# Nanobody design against a stress-response A/B barrel domain-containing protein

The target is a stress-response A/B barrel domain-containing protein from Acrasis kona.

Target sequence: MKFVLYLLLLCAAALCVERGQLQHIVLFKYKETTTQDQKFKMMKGLVNLKDRCTKPDGKKYILAASAGLQNSGEKFDKGLEQGFVLTFSNSYDRDYFVGLNKTAPYDRVHQDYIKEVSQLVSDVLVFDFNVLLN

Starting nanobody, numbered sequentially along its chain: QVQLQESGGGLVQPGGSLRLSCAASGSISRLLELGWYRQAPGKQREQVATIFLRVATNYADSVKGRFTISRDNAKNTVYLQMNSLKPEDTAVYYCNARPSLVYSSGGDSWGQGTQVTVSS

In silico complex, binder last:
Amino acid sequence: MKFVLYLLLLCAAALCVERGQLQHIVLFKYKETTTQDQKFKMMKGLVNLKDRCTKPDGKKYILAASAGLQNSGEKFDKGLEQGFVLTFSNSYDRDYFVGLNKTAPYDRVHQDYIKEVSQLVSDVLVFDFNVLLN
Amino acid sequence: QVQLQESGGGLVQPGGSLRLSCAASGSISRLLELGWYRQAPGKQREQVATIFLRVATNYADSVKGRFTISRDNAKNTVYLQMNSLKPEDTAVYYCNARPSLVYSSGGDSWGQGTQVTVSS
Repeated sequence: MKFVLYLLLLCAAALCVERGQLQHIVLFKYKETTTQDQKFKMMKGLVNLKDRCTKPDGKKYILAASAGLQNSGEKFDKGLEQGFVLTFSNSYDRDYFVGLNKTAPYDRVHQDYIKEVSQLVSDVLVFDFNVLLN
Repeated sequence: QVQLQESGGGLVQPGGSLRLSCAASGSISRLLELGWYRQAPGKQREQVATIFLRVATNYADSVKGRFTISRDNAKNTVYLQMNSLKPEDTAVYYCNARPSLVYSSGGDSWGQGTQVTVSS
């Protein structure tokens, strides 16, 4: 009885994003001059922000980060090459990460990453949503 | 397709200040990158300052700490505040806009330029 309940709790935690969490989706298209090594560096760099980014109190706040290459054959990719999903607890943590409001605290580690990627990409798509169904 | 018009150039003494404005014919809120470039006589056009994804600014090393790029989405205007001007800042300054995938219609948009002359 207790083993089955413990296993069910582990499976539920492993499978699901929780309702109310924020999914931050980013897709990159690179310039023709950007090398494969540069593309890989940017892919690793964004995922590594999960471990590098902290709030002012030193605590990490990115709950999950994953990345991959576009491989759909449906031809609706719009030429975007790399995809990322970052998970935040709430919109305040996402706003701190993004740093649109420079008069509020924001994540300088992410800002330095974005400055670097700005020299390499030809387009970006960003799509955010709070998890309503799971 | 966005049309861009620069203004605010002129003659100024070394150490002086100017503020350039770039008025856009349409919304700038969804443009991937906005920026200022300059071209001195006999030289290639060079990047001065850019705003990427509305959040990340980049500056040429020669202007860091002296120039500030900003934007006003409500007025569809990009600004370049130029302080502590030097003779080597003399150039024609161009505004540039790069669209995203959704709004691309043939690449970047450029203004016609505004002359900045720094002379004692």

All structures here are models, and all binding outcomes are predicted from them rather than measured.

## V55I/V102L

What comes of slightly larger hydrophobic side chains in CDR2 and CDR3? Predicted affinity rises, and this design becomes the incumbent, the base for further swaps.

Like valine, the binder's Ile55 packs against target Leu100 and makes a backbone hydrogen bond to Lys102, but it also reaches Val98 and Ile114. Binder Val102 had no steady contact, whereas Leu102 lies against target Lys78, Asp123 and Leu125, its backbone bonding to Asp123. Binder Leu32 stops packing on Asp123. The extra nonpolar contact probably helps, though the swaps share the credit.

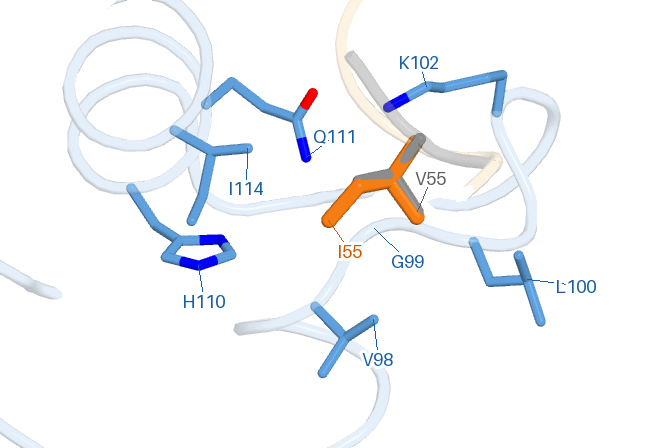
V55I near target Val98, Leu100 and Ile114, with the old side chain gray, the new one orange and target residues blue. Only one of the repeated predictions is pictured each time, with dashes for its possible hydrogen bonds; only those that persist from model to model count as bonds in the text.

## E33D/A56L/L101F

How does a shorter acid in CDR1 fare alongside bulkier residues in CDR2 and CDR3? The variant is expected to be a much weaker binder.

In the incumbent, Glu33 grazes target Ser118, Ala56 rests on Ile114 and Lys115, and Leu101 bonds through its backbone to Asp123. The variant has no reliable modeled pose, so the cause is unclear.

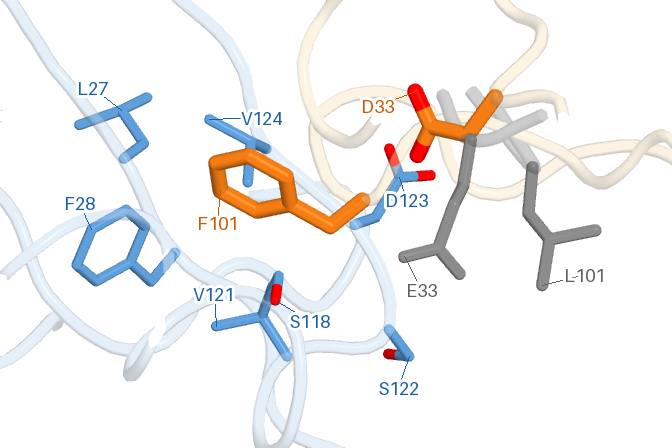
L101F and E33D laid onto the earlier pose, near target Ser118 and Asp123.

## L32R/L53Y

What happens when leucines in CDR1 and CDR2 become arginine and tyrosine? Predicted affinity falls sharply.

Both leucines pack against Val124 on a target strand, and without them no dependable complex emerges. That nonpolar spot may be ill suited to a charge or a large ring.

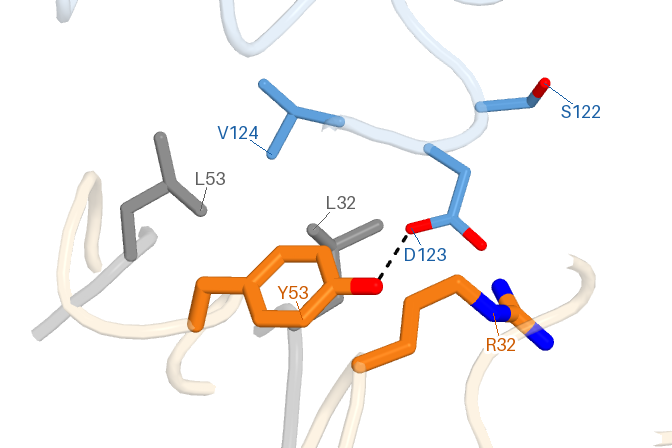
L32R and L53Y beside target Ser122, Asp123 and Val124.

## R54I/T57E/S100N

What do two CDR2 swaps and an asparagine in CDR3 do together? They give a poorer predicted binder.

The binder's Ile54 packs on target Leu100 as arginine did, and Glu57 makes a backbone hydrogen bond to Lys115, which threonine only brushed. However, Asn100 trades serine's hydrogen bond to target Asp123 for one to the Val124 backbone, and binder Leu102 loses its backbone bond to Asp123. The looser hold on Asp123 may outweigh the gain.

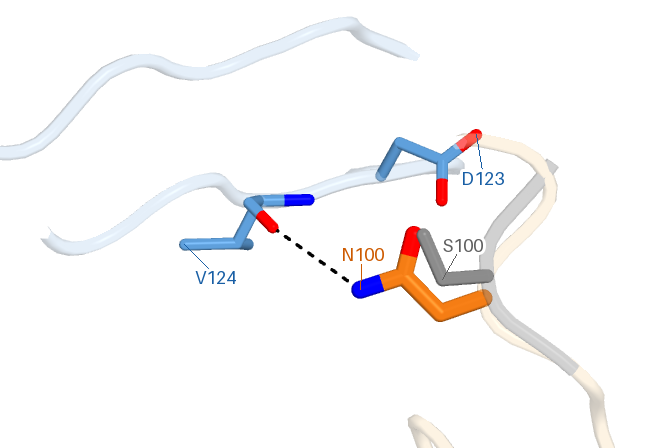
S100N beside target Asp123 and Val124.

## F52Y/S100K

What follows from adding a hydroxyl in CDR2 and a positive charge in CDR3? The result is a far poorer predicted binder.

The incumbent's Phe52 sits against target Ile114, Ser118 and Val121, while Ser100 bonds to Asp123. The variant cannot be placed with confidence. A hydroxyl might be awkward in that largely nonpolar patch, or lysine too long to replace serine.

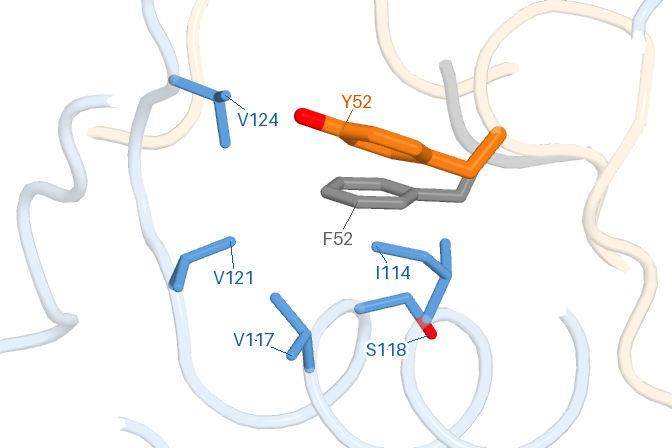
F52Y laid onto the earlier pose, near target Ile114, Ser118 and Val121.

## I55V/S100H

How does valine at binder position 55 combine with histidine at 100? Predicted affinity drops steeply.

Val55 no longer reaches target Ile114. His100 keeps the hydrogen bond to Asp123 and adds one to the Val124 backbone, but binder Leu102 loses its packing and backbone bond with Asp123. The ring may be unsettling its CDR3 neighbors, although the shorter Val55 could also contribute.

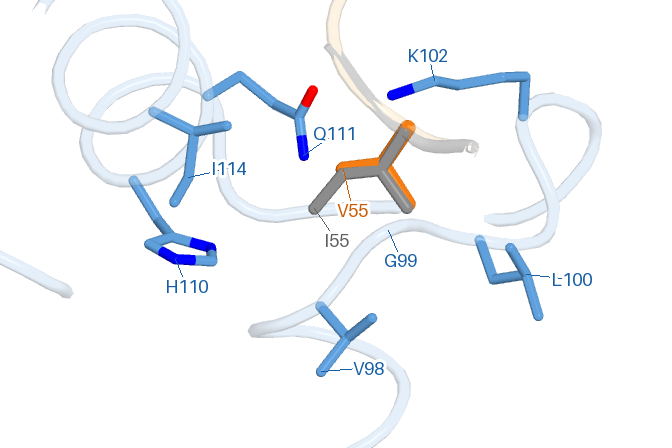
I55V near target Val98, Leu100 and Ile114.

## I55W

What does tryptophan do at this CDR2 position? On its own, it makes a much poorer predicted binder.

Trp55 keeps isoleucine's packing partners and adds target His110 and Gln111, but loses the backbone bond to Lys102. Binder Ala56 also comes away from Ile114, and Asn58 stops packing on Lys115. The large ring seems to displace the loop, so touching more of the target need not mean fitting it better.

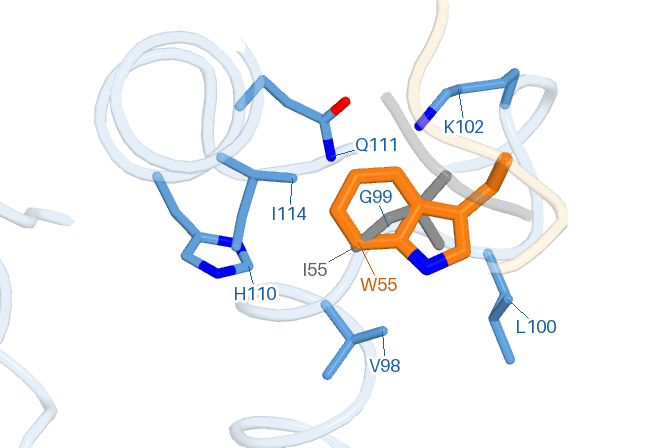
I55W among target Val98, Leu100, His110, Gln111 and Ile114.

## L101K

What happens when this CDR3 leucine becomes lysine? The design is expected to be a stronger binder and takes over as incumbent.

Lys101 makes the same backbone bond to target Asp123 as leucine, while binder Arg98 gains a hydrogen bond to the Val121 backbone. A positive charge may suit the surroundings of the acidic Asp123, but no salt bridge appears, so the contacts explain the gain only partly.

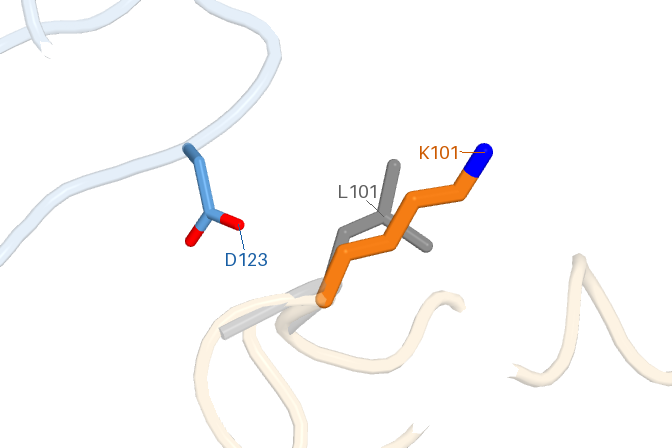
L101K beside target Asp123.

## S104T

Does an extra methyl group farther along CDR3 matter? Predicted affinity is essentially unchanged, and the incumbent keeps its serine.

Neither side chain makes lasting contact with the target, which probably explains the indifference.

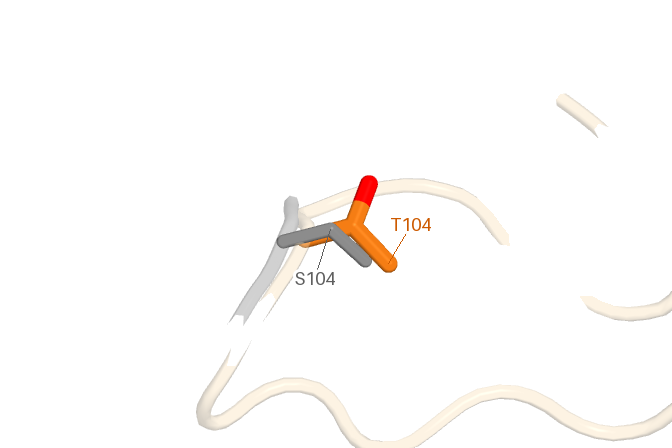
S104T, with no target residue close enough to draw.

## E33F/L53Y/S100R

What is the effect of one large side chain in each CDR? The variant is expected to bind far more weakly.

It has no trustworthy pose. The swaps replace Glu33 at the edge of target Ser118, Leu53 on Val124 and Ser100 at Asp123. Crowding is plausible, and L53Y has now appeared in two steep declines, though never alone.

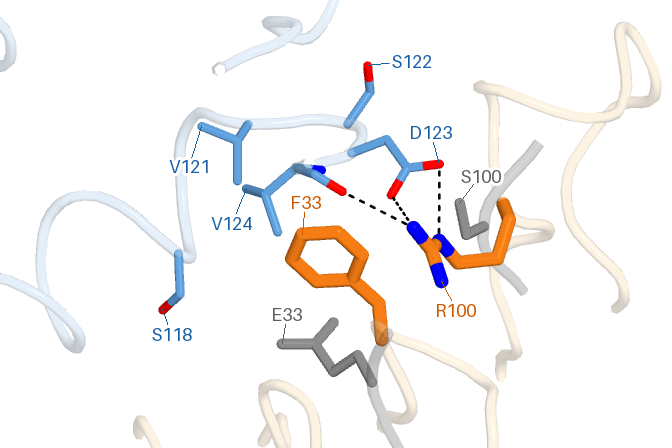
S100R and E33F near target Ser118, Asp123 and Val124.

## F52D/N58L/R98N

How does the binder respond to changed polarity in CDR2 and a charge removed from CDR3? Its predicted affinity falls a long way.

In the incumbent, Phe52 covers target Ile114, Val117, Ser118 and Val121. Asn58 bonds to Ser118 and the Lys115 backbone, and Arg98 to the backbone of Val121 and Ser122. No convincing pose remains, but aspartate is probably a poor match for the nonpolar patch, and leucine's side chain cannot form hydrogen bonds.

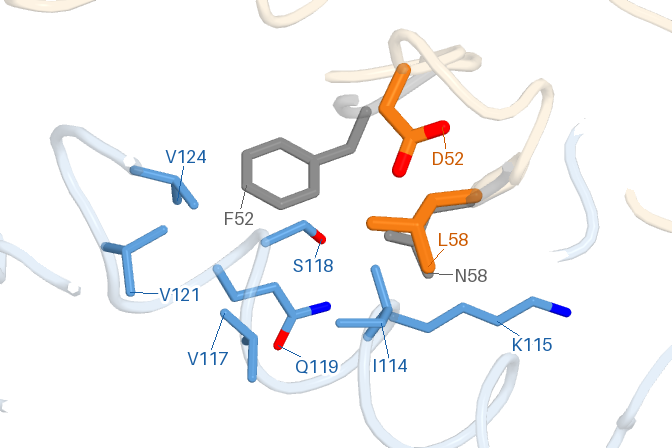
N58L and F52D laid onto the earlier pose, near target Ile114, Lys115 and Ser118.

## I55V/R98D

What if valine at 55 is paired with a charge reversal in CDR3? This is a much poorer predicted binder.

Val55 loses its packing on target Val98. The binder's Asp98 makes no steady contact, giving up arginine's bonds to the Val121 and Ser122 backbone. Aspartate likely lacks the reach and the hydrogen bond donors for that job, though both swaps may carry a cost.

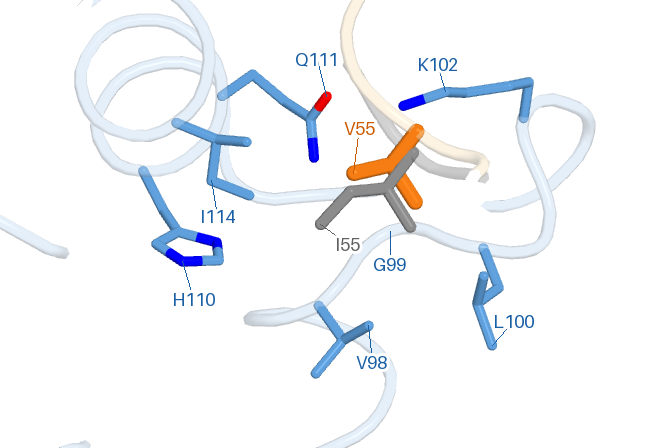
I55V near target Val98, Leu100 and Ile114.

## S100N

What does asparagine at binder position 100 do by itself? Predicted affinity falls.

Again the hydrogen bond moves from target Asp123 to the Val124 backbone, and this time binder Leu102 stops packing on Asp123. This swap could therefore account for the decline with R54I/T57E/S100N. Serine's small hydroxyl appears to engage Asp123 while leaving room for its neighbors.

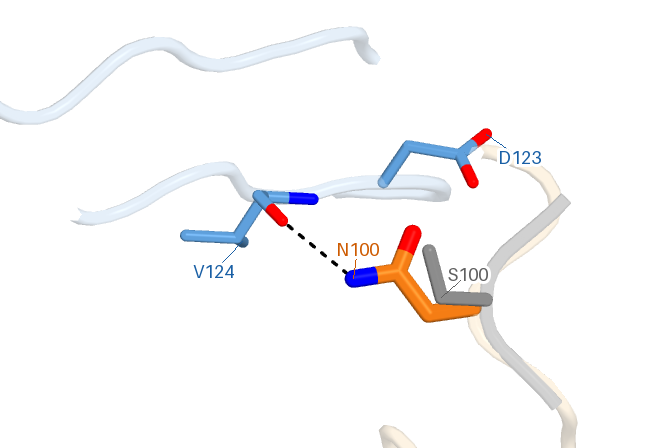
S100N beside target Asp123 and Val124.

## I55G/R98Y

How do glycine in CDR2 and tyrosine in CDR3 fare? Together they are expected to make a far weaker binder.

The complex cannot be modeled reliably. Glycine removes the side chain that packs on target Val98, Leu100 and Ile114, and tyrosine is unlikely to reproduce arginine's bonds to the target backbone. Either could be responsible.

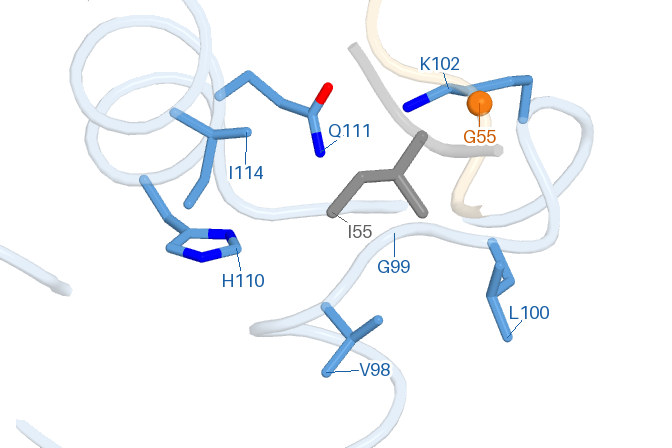
I55G laid onto the earlier pose, near target Val98, Leu100 and Ile114.

## T57S/N58T/L102V

What comes of three modest trims across CDR2 and CDR3? The design is a poorer predicted binder.

Ser57 skims target Lys115 as threonine did. Thr58 only grazes the helix, losing asparagine's bonds to Lys115 and Ser118. Val102 retains the backbone bond to Asp123 but no longer packs on it, Lys78 or Leu125. The side chains at 58 and 102 seem too short for their partners.

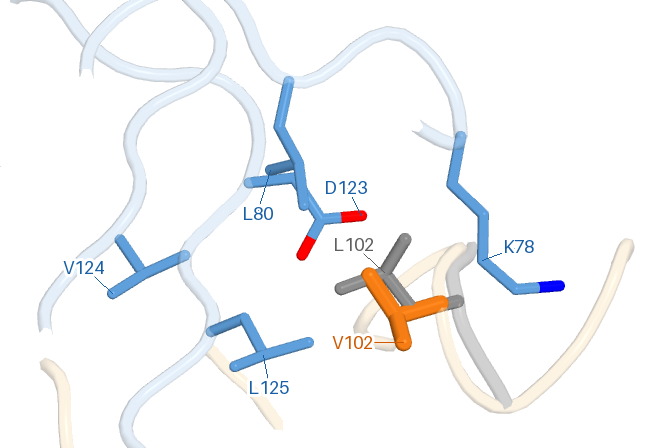
L102V near target Lys78, Asp123 and Leu125.

## I55V/L102G

What happens with valine at 55 and no side chain at 102? Predicted affinity falls heavily.

Val55 loses target Val98 and Ile114, while Gly102 scarcely meets Asp123, giving up leucine's packing and backbone bond. This mirrors the first round and supports the inference that nonpolar reach at these positions matters.

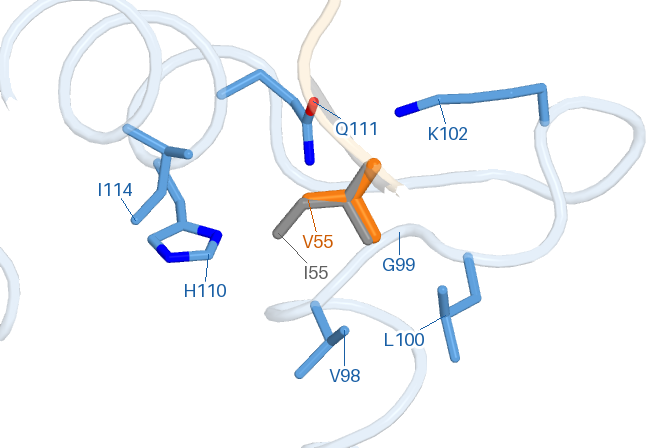
I55V near target Val98, Leu100 and Ile114.

## S29E/A56Y/S105D

How does a CDR2 tyrosine fare with new acids in CDR1 and CDR3? The design is a better predicted binder and becomes the incumbent.

Where Ala56 rested on target Ile114 and Lys115, Tyr56 packs on His110, Gln111 and Ile114 and hydrogen bonds to the Val98 backbone. Binder Ile55 gives up Ile114 and its bond to Lys102. Glu29 and Asp105, like the serines before them, make no steady contact. Tyrosine's ring and hydroxyl are the likeliest source of the gain, but no round isolates them.

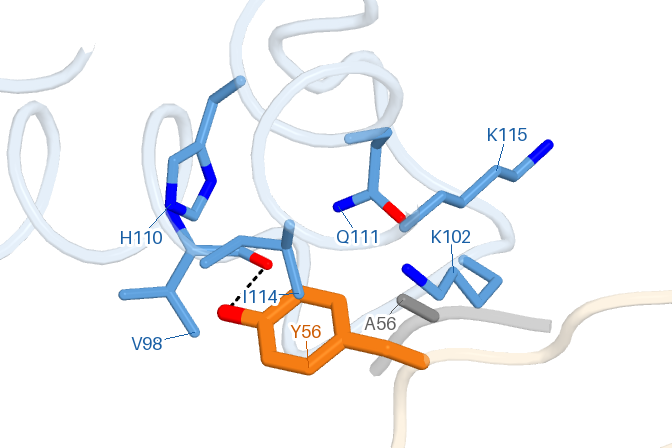
A56Y among target Val98, His110, Gln111 and Ile114.

## The resulting design

The best design carries S29E/V55I/A56Y/L101K/V102L/S105D. It has a confidently modeled interface and is expected to be a much stronger binder than the starting nanobody.

Its sequence: QVQLQESGGGLVQPGGSLRLSCAASGSIERLLELGWYRQAPGKQREQVATIFLRIYTNYADSVKGRFTISRDNAKNTVYLQMNSLKPEDTAVYYCNARPSKLYSDGGDSWGQGTQVTVSS

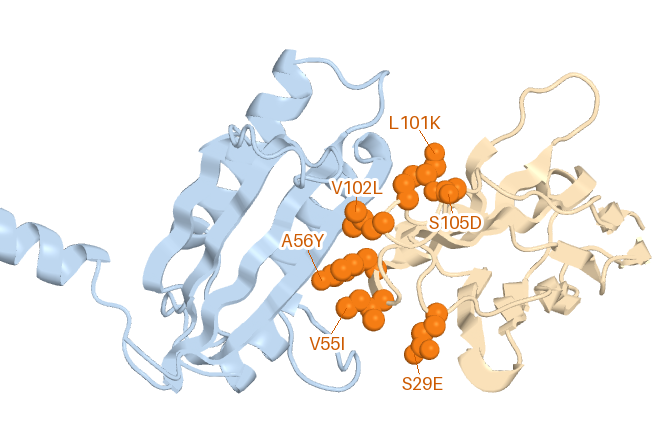
The final complex, with the target pale blue, the binder pale orange and side chains that differ from the start as orange spheres.

## What this target wants from a binder

Around the target's helices, the predictions favor nonpolar packing from CDR2: Phe52 against Ile114, Val117, Ser118 and Val121, and a medium-sized Ile55 against Val98 and Leu100. A ring appears welcome at binder position 56, where tyrosine reaches target His110 and Gln111. Asn58 is worth keeping for its polar contacts in earlier incumbents, though these are not prominent in the final model.

Along the target strand from Ser122 to Leu125, they favor leucines at binder positions 32, 53 and 102, a small hydroxyl at 100 for Asp123, and a long hydrogen bond donor, Arg98, for the Val121 backbone, despite the like charge of target Lys31 nearby. Lysine is preferred to leucine at 101, and the backbones of binder residues 101 and 102 both bond to Asp123.

The clearest swaps to avoid are tryptophan at 55 and asparagine at 100, each of which lowers predicted affinity alone. The predictions also disfavor shrinking 55 or 102, placing other large residues at 100, and replacing Leu32, Phe52, Leu53 or Arg98, although that evidence comes only from combined swaps.